Q: What are the two sequences?

A: The target is a response regulator receiver protein from Hyphomicrobiales, possibly just one domain of it: MNHPKTVAIVDDDMRLLESLRELLESVGYEVLTYPSGRHLVRSDGVARMDCLITDIGMPRLDGFALERLVGERRPEVPVFLITGRHELAEGRVVGDGMGHRIFRKPFDGQALLTAIDKALNNAERGNG

The starting design is a 63-residue helical minibinder: MTAEEEYQALRREIKKLPVPDRTEAFNVFQAVPQRPGESEEAWLERLVRAFRALLPEVRRRAQ

Computed backbone of the complex, before any changes:
């Protein structure tokens, strides 16, 4: 019953992965980190994770493609997208009417923690 | 001690702090991005200075 929730993080910025892992661990999450979406997909991480945080600007398997893949295999898993400034110029990242959980870098760490906690609690209660 | 070693040592000290302070450290990390053309060593030196400012402030508040 008290198994910690697992958060997977995908980002090619290794310093950000390291810092974000430590923040999430500080509030009790188990954390898996991957430098690319392909590393996540080739691992057992998709089956183990309860939440995904992914950068959308990665070269081979971008965050939107990863979100779609996870949505097909694990539709109950909340997915958070993080983005740099240049993705906003493409016009599809912000305000596109898609209802994405999107955080722009730099983002407030507490806001992310609150959003994850809310999403994980809604998933537990909403699906009963 | 290299910038990398100092950075890692400060991260270990930050892990000893209460959650609100560790959250602030994450925000500090993001507030000190690498500049265009800046070496990783120079960037880590700026980041280490920012973290060191954080640690003394936390200790004073704990008293």
């Amino acid at each position: 019953m008290n198994h910690p929730k697992t958060v997977a993080i995908v980002d090619d910025d290794m310093r950000l992965l390291e810092s974000l892992r430590e923040l999430l661990e500080s509030v009790g999450y188990e954390v898996l980190t991957y430098p690319s979406g392909r590393h996540l997909v080739r691992s057992d991480g998709v089956a183990r994770m309860d939440c995904l945080i992914t950068d959308i600007g990665m070269p081979r398997l971008d965050g939107f493609a990863l979100e779609r893949l996870v949505g097909e295999r694990r539709p109950e898993v909340p997915v958070f997208l993080i983005t740099g400034r240049h993705e906003l110029a493409e016009g599809r990242v912000v305000g596109d009417g898609m209802g994405h959980r999107i955080f722009r870098k730099p983002f407030d760490g507490q806001a992310l923690l609150t959003a994850i906690d809310k999403a994980l609690n809604n998933a537990e209660r909403g699906n009963g | 001690m290299t910038a990398e070693e100092e950075y890692q040592a400060l991260r270990r000290e930050i892990k000893k702090l209460p959650v609100p302070d560790r959250t602030e450290a994450f925000n500090v990390f993001q507030a000190v991005p690498q500049r265009p053309g800046e070496s990783e060593e120079a960037w880590l030196e700026r980041l280490v200075r920012a973290f060191r400012a954080l640690l003394p402030e936390v200790r004073r508040r704990a008293q």

Q: Where does it sit?

A: It covers the target's helical stretch from R15 to V27, plus neighboring residues including P106 to Q110. Binder helix 2 lies across the middle, while helices 1 and 3 meet charged target residues R15, E18 and E22. All structures and binding effects here are predictions and may be mistaken.

Q: What do the binder mutations Q8I and E40T do?

A: Q8, in helix 1, hydrogen-bonds to target E18, and E40, in helix 3, forms a salt bridge with target R15. The variant is predicted to impair binding greatly. I8 finds no stable partner, T40 only grazes R15, and binder R11 loses its E18 bridge. Lost polar pairings probably explain it.

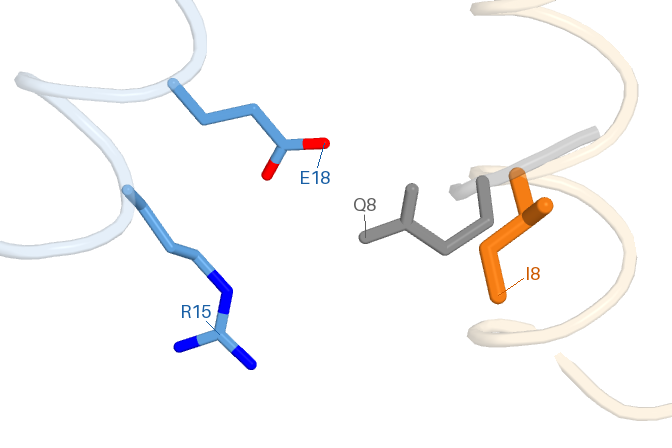
Q8I near target R15 and E18, with the old side chain gray, the new one orange and target residues blue. Throughout, dashed lines are the polar contacts of just the one model drawn; the text goes by what most predictions agree on, which may be fewer bonds.

Q: And E4A with Q30N?

A: E4, in helix 1, also bridges to target R15. Q30, in helix 2, rests on target P106 and F107 and hydrogen-bonds to the F107 backbone. The modelled interface deteriorates sharply. Alanine cannot form the bridge, and the shorter N30 keeps the hydrogen bond but not the F107 packing. Either loss could matter.

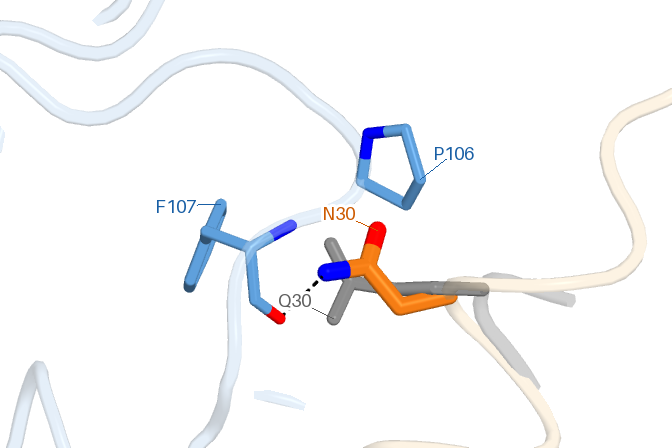
Q30N beside target P106 and F107.

Q: What about R11Y and E40Q?

A: R11, in helix 1, pairs with target E18 and E22, and E40 with target R15. Predicted binding is much weaker. Y11 merely leans on E22 and Q40 hardly reaches R15, suggesting that neutral side chains serve these charges poorly.

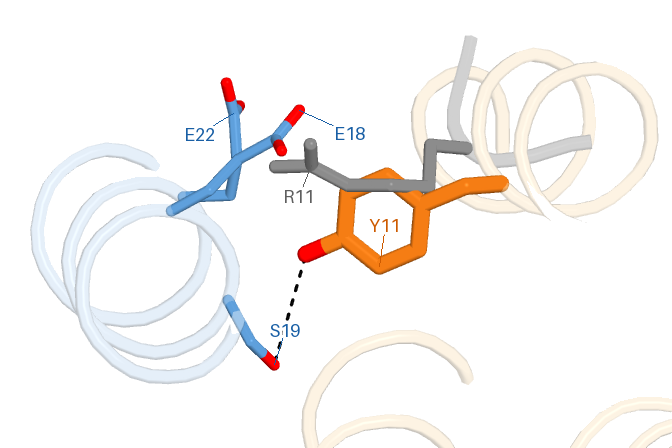
R11Y with target E18, S19 and E22.

Q: How do Q8R and T23V fare?

A: Q8 bonds to target E18, and T23, in helix 2, sits against target L23, G109 and Q110. The modelled interface improves, making this the parent sequence. R8 takes over the E18 salt bridge from binder R11, though it nears the positive target R15. V23 keeps threonine's contacts and may suit the leucine better, but the two effects cannot be separated.

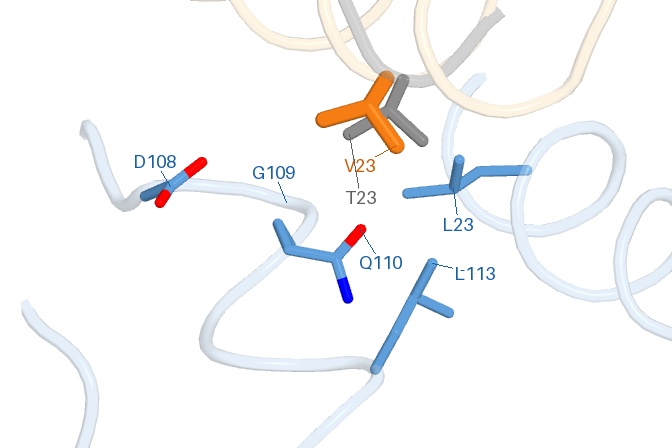
T23V among target L23, D108, G109, Q110 and L113.

Q: What happens with R11T and F29Y?

A: R11 now touches target S19 and bridges to E22, while F29, in helix 2, lies on target R15, L16 and S19. A large drop in binding is predicted. Y29 adds hydrogen bonds to target D13 and the L16 backbone, but T11 loses contact and binder R8 loses its bridge. The new bonds apparently cannot compensate.

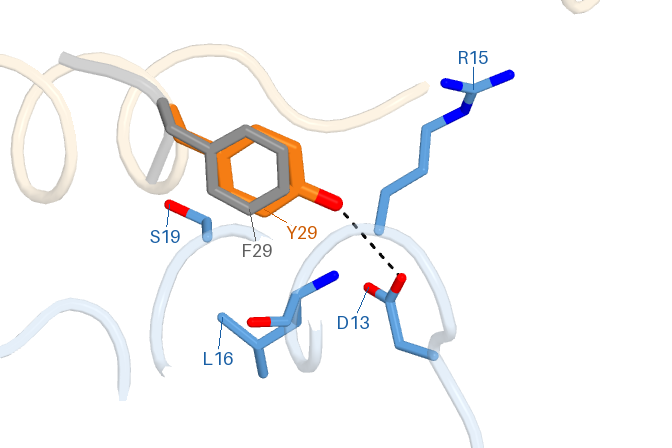
F29Y with target D13, R15, L16 and S19.

Q: And R8Q with K16Q?

A: R8 bridges to target E18, whereas binder K16 has no lasting contact. The pair is predicted to impair binding. Q8 only brushes target R15. Binder R11 regains E18, but binder K15 loses its bridge to target E22, which may contribute.

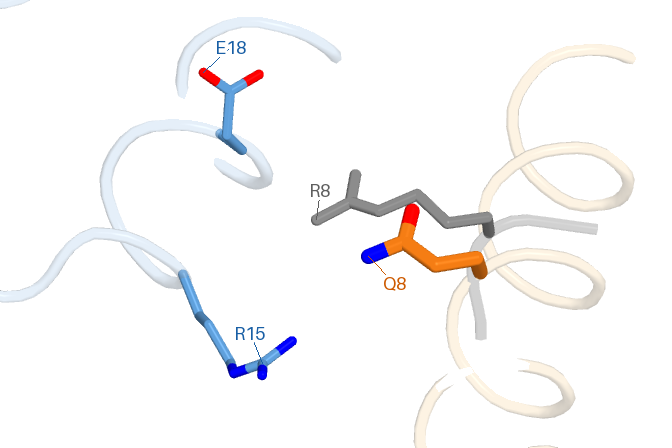
R8Q near target R15 and E18.

Q: What about F26M and E40Q?

A: F26, in helix 2, nestles among target L16, S19, L20, L23, F107 and G109, and E40 pairs with target R15. The modelled interface deteriorates badly. M26 misses G109 and Q40 gives up the bridge. A flexible methionine may fill this hydrophobic patch less well than a ring, though the lost charge could be responsible.

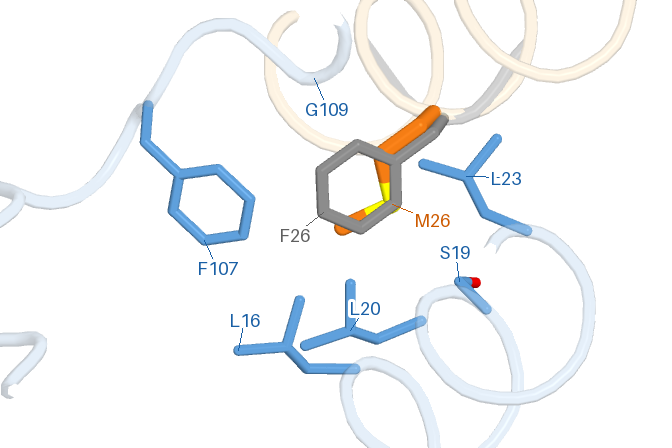
F26M among target L16, S19, L20, L23, F107 and G109.

Q: What comes of R8Q, K15R, R22Q and V48I together?

A: R8 pairs with target E18, and K15, in helix 1, with E22. R22, in helix 2, touches target S26 and the E22 backbone, while V48 makes no steady contact. They are predicted to improve binding, and this becomes the parent sequence. Q8 hydrogen-bonds to E18, Q22 keeps S26, and I48 stays off the target. Binder R15 reaches target E25 despite the nearby target R21. That new salt bridge may help, but no mutation is tested alone.

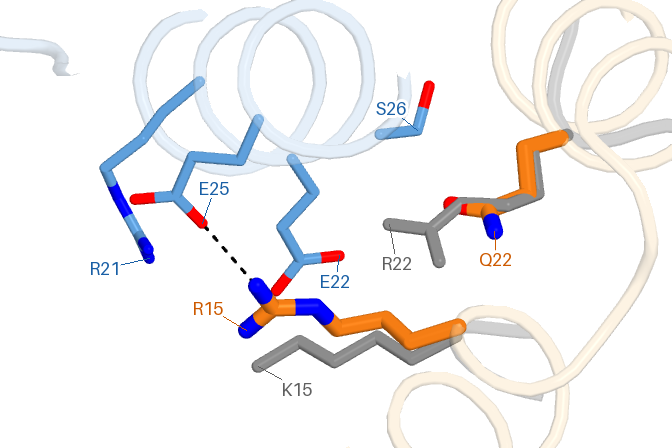
K15R and R22Q with target R21, E22, E25 and S26.

Q: And Y7D with R11H?

A: Y7, in helix 1, skims target R15 and E18, while R11 engages target S19 and E22. Modelled binding falls steeply. D7 gains a bridge to R15, but H11 holds E22 without a salt bridge, and binder Q8 loses E18. The shorter, mostly neutral histidine seems a poor substitute for arginine.

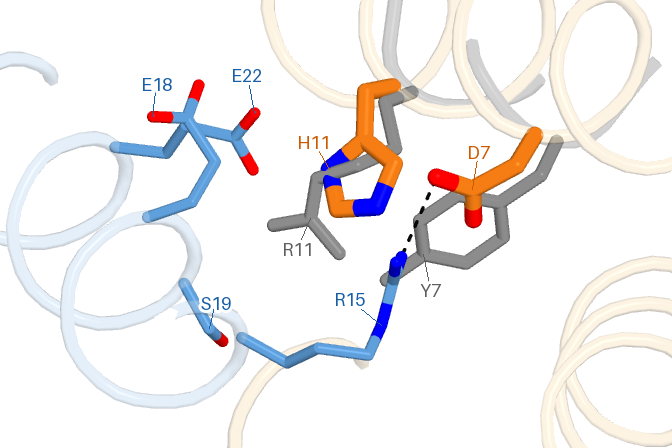
R11H and Y7D with target R15, E18, S19 and E22.

Q: What do R15Q and V23A do?

A: Binder R15 bridges to target E25, and V23 contacts target L23, G109 and Q110. Predicted binding is essentially unchanged, so the parent sequence stays. Q15 hydrogen-bonds to target E22, and A23 touches only Q110. The new bond and relief from repulsion by target R21 may offset the losses.

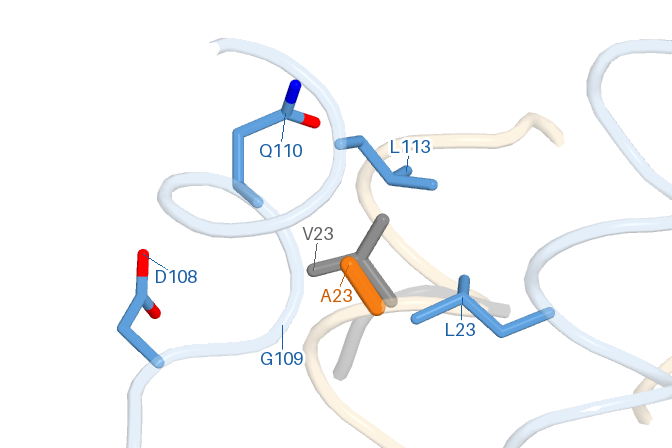
V23A among target L23, D108, G109, Q110 and L113.

Q: What about R15K and Q30K?

A: Binder R15 meets target E22 and E25, and Q30 bonds to the target F107 backbone. The variant is predicted to impair binding severely. No reliable pose emerges, so contacts cannot explain it. Earlier parents carried K15, which casts suspicion on Q30K.

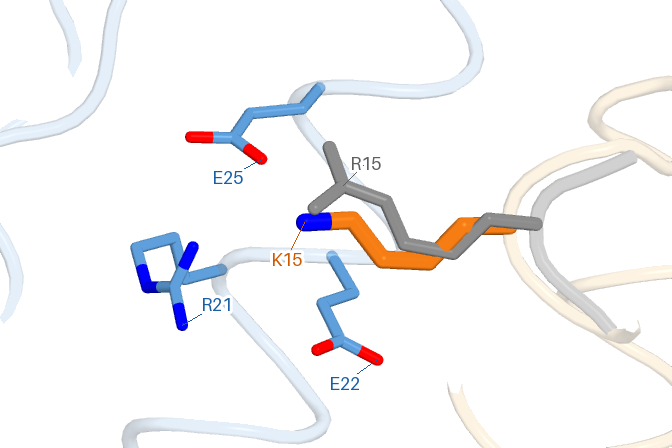
R15K overlaid on the parent's pose, with target R21, E22 and E25.

Q: And E4H with E40D?

A: Both glutamates bridge to target R15. The modelled interface deteriorates. D40 keeps its bridge, but H4 makes only glancing contact, suggesting that this arginine prefers two acidic partners.

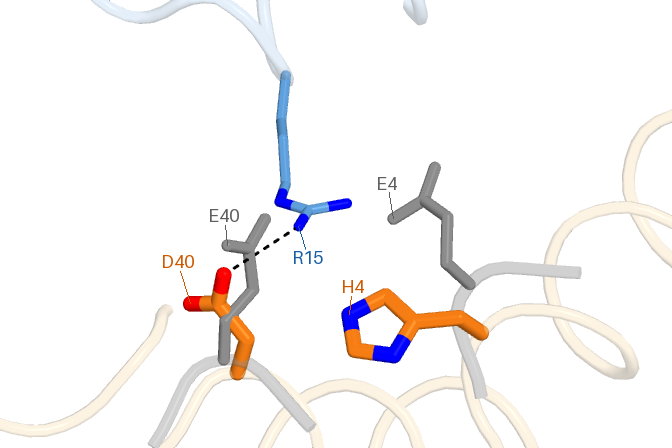
E40D and E4H around target R15.

Q: How do Y7F, Q8D, R11L and Q22H fare?

A: Y7 skims the target, Q8 bonds to its E18, R11 holds its S19 and E22, and Q22 rests on its S26. Predicted binding suffers greatly. F7 and H22 change little, but D8 puts a negative charge beside E18 and L11 abandons E22. Both probably disfavor this acidic patch.

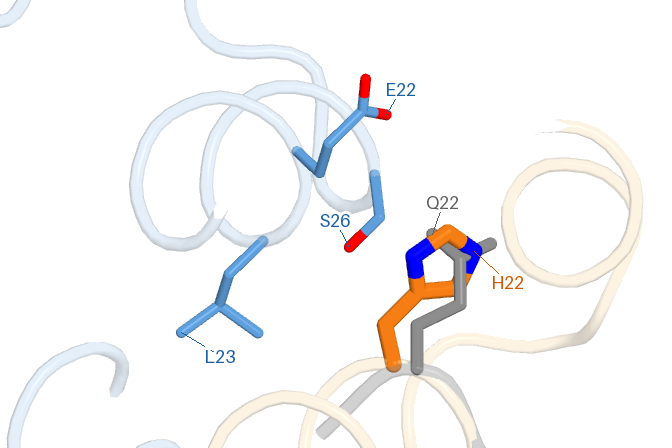
Q22H near target E22, L23 and S26.

Q: What about Q22R and F29L?

A: Q22 touches target S26, and F29 covers target R15, L16 and S19. Weaker binding is predicted. Both replacements keep those partners, though binder R15 loses target E25. Leucine may cover the surface less fully, or R22 may disturb its neighbor.

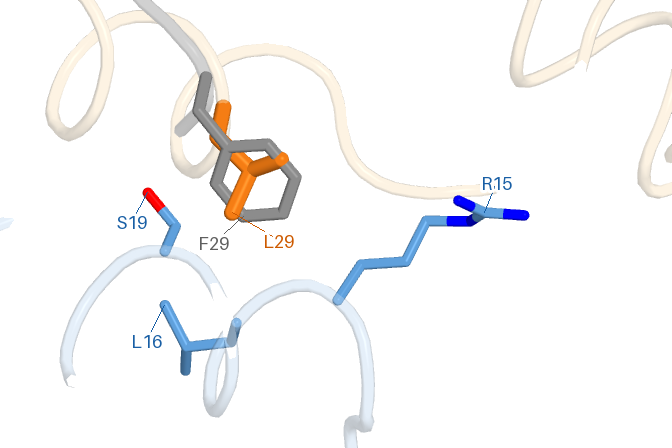
F29L against target R15, L16 and S19.

Q: And R11H with Q30W?

A: R11 bridges to target E22, and Q30 holds target P106 and the F107 backbone. The modelled interface deteriorates markedly. W30 spreads over target L16, S19, L20, F107 and G109 but drops the backbone bond, while binder positions 11 and 15 lose their salt bridges. Extra packing apparently cannot replace those polar links.

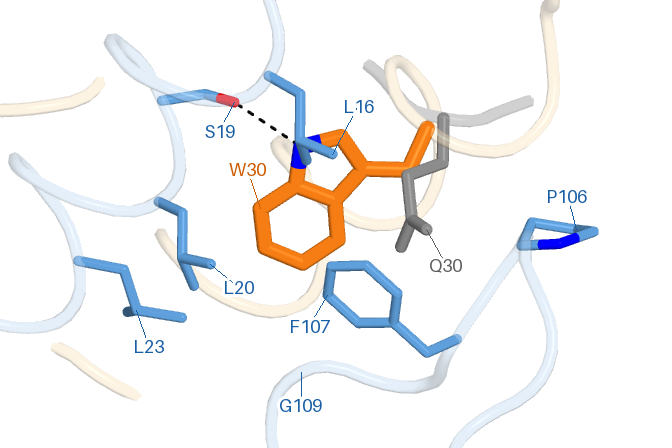
Q30W among target L16, S19, L20, L23, P106, F107 and G109.

Q: What happens with N27H and P56A?

A: N27, in helix 2, hydrogen-bonds to target D108 and the G109 backbone, while P56, in helix 3, lies off the interface. The pair is predicted to improve binding and is carried forward. H27 keeps the backbone bond and lies against D108, and binder R11 regains target E18. A56 touches nothing on the target but may steady its helix, so credit is uncertain.

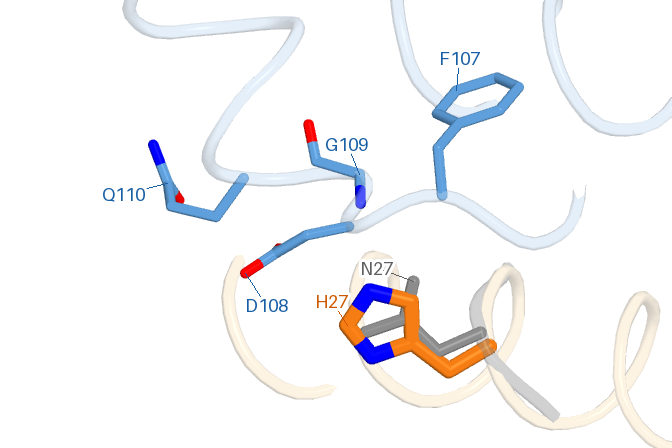
N27H with target F107, D108, G109 and Q110.

Q: What about E4M, Y7L, R15Y and Q22R?

A: E4 bridges to target R15, Y7 grazes the site, binder R15 pairs with target E25, and Q22 meets target S26. Predicted binding is far poorer, with no trustworthy pose. Removing two salt bridges is a plausible cause, but there are no contacts to confirm it.

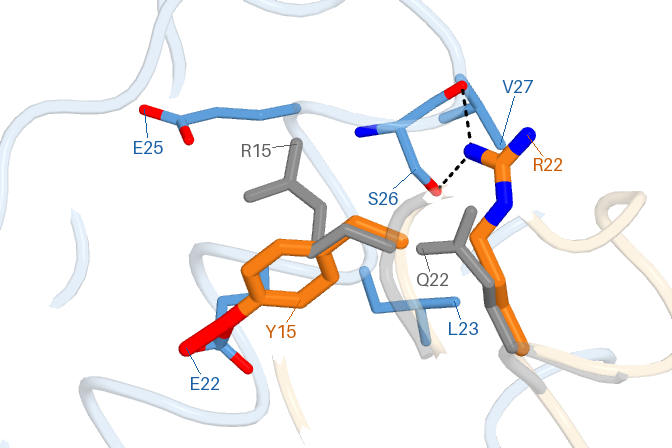
R15Y and Q22R near target E22, L23, E25, S26 and V27.

Q: And E4I with F29I?

A: E4 and F29 both contact target R15, and F29 also covers L16 and S19. These mutations are predicted to impair binding. I4 scarcely touches R15 and I29 retains only L16 and S19, probably leaving the arginine less well held.

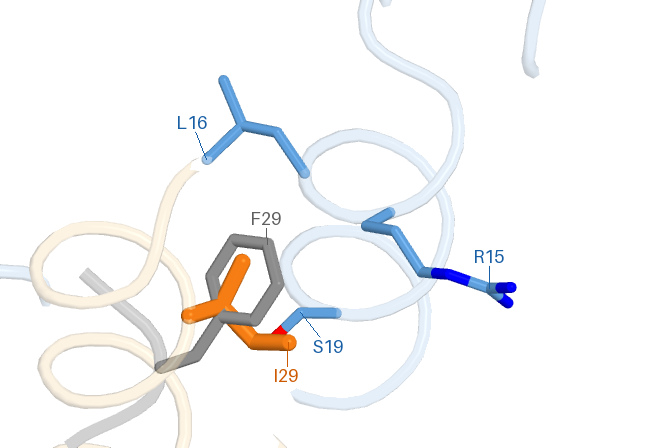
F29I beside target R15, L16 and S19.

Q: What do V19Q and Q22R do?

A: V19, in helix 2, lies on target S26 and V27, and Q22 on S26. The modelled interface deteriorates. Those contacts persist, but binder R11 loses its bridge to target E18. A polar glutamine may suit V27 poorly, though the contacts give no clear cause.

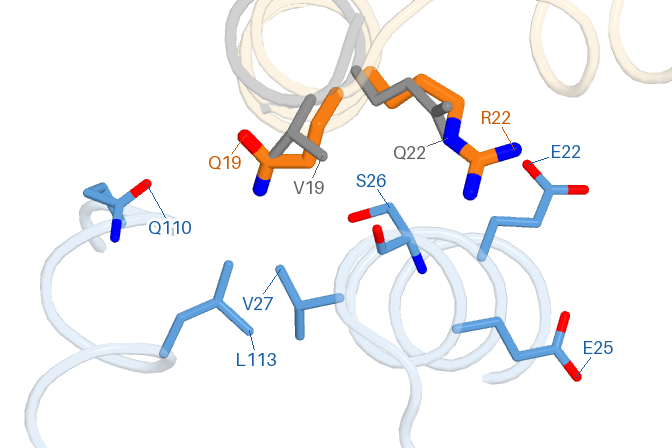
V19Q and Q22R near target E22, E25, S26, V27, Q110 and L113.

Q: Which design is best overall?

A: The one carrying K15R, R22Q, T23V, N27H, V48I and P56A, predicted to bind far better than the start and with a confidently modelled interface: MTAEEEYQALRREIRKLPVPDQVEAFHVFQAVPQRPGESEEAWLERLIRAFRALLAEVRRRAQ

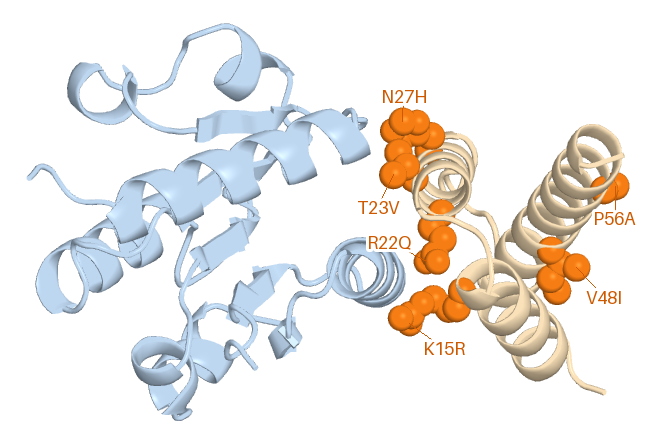
The final complex, with the target pale blue, the binder pale orange and side chains that differ from the start as orange spheres.

Q: What does this target want from a binder?

A: The predictions favor a hydrophobic center flanked by matched charges. Binder F26 and F29 supply aromatic packing around target L16, with V19 and V23 at the edge. Acidic E4 and E40 pair with target R15, which binder W43 and L44 also cover. Binder R11 serves target E18 and E22, while H27 and Q30 hydrogen-bond to the target backbone at G109 and F107.

Binder positions 15 and 23 look more tolerant, and position 8 accepts glutamine or arginine. The predictions disfavor neutralizing binder positions 4, 11 or 40, replacing either phenylalanine or Q30, placing an acid at 8, or restoring arginine at 22. Since the mutations come in groups, each of these preferences is an inference.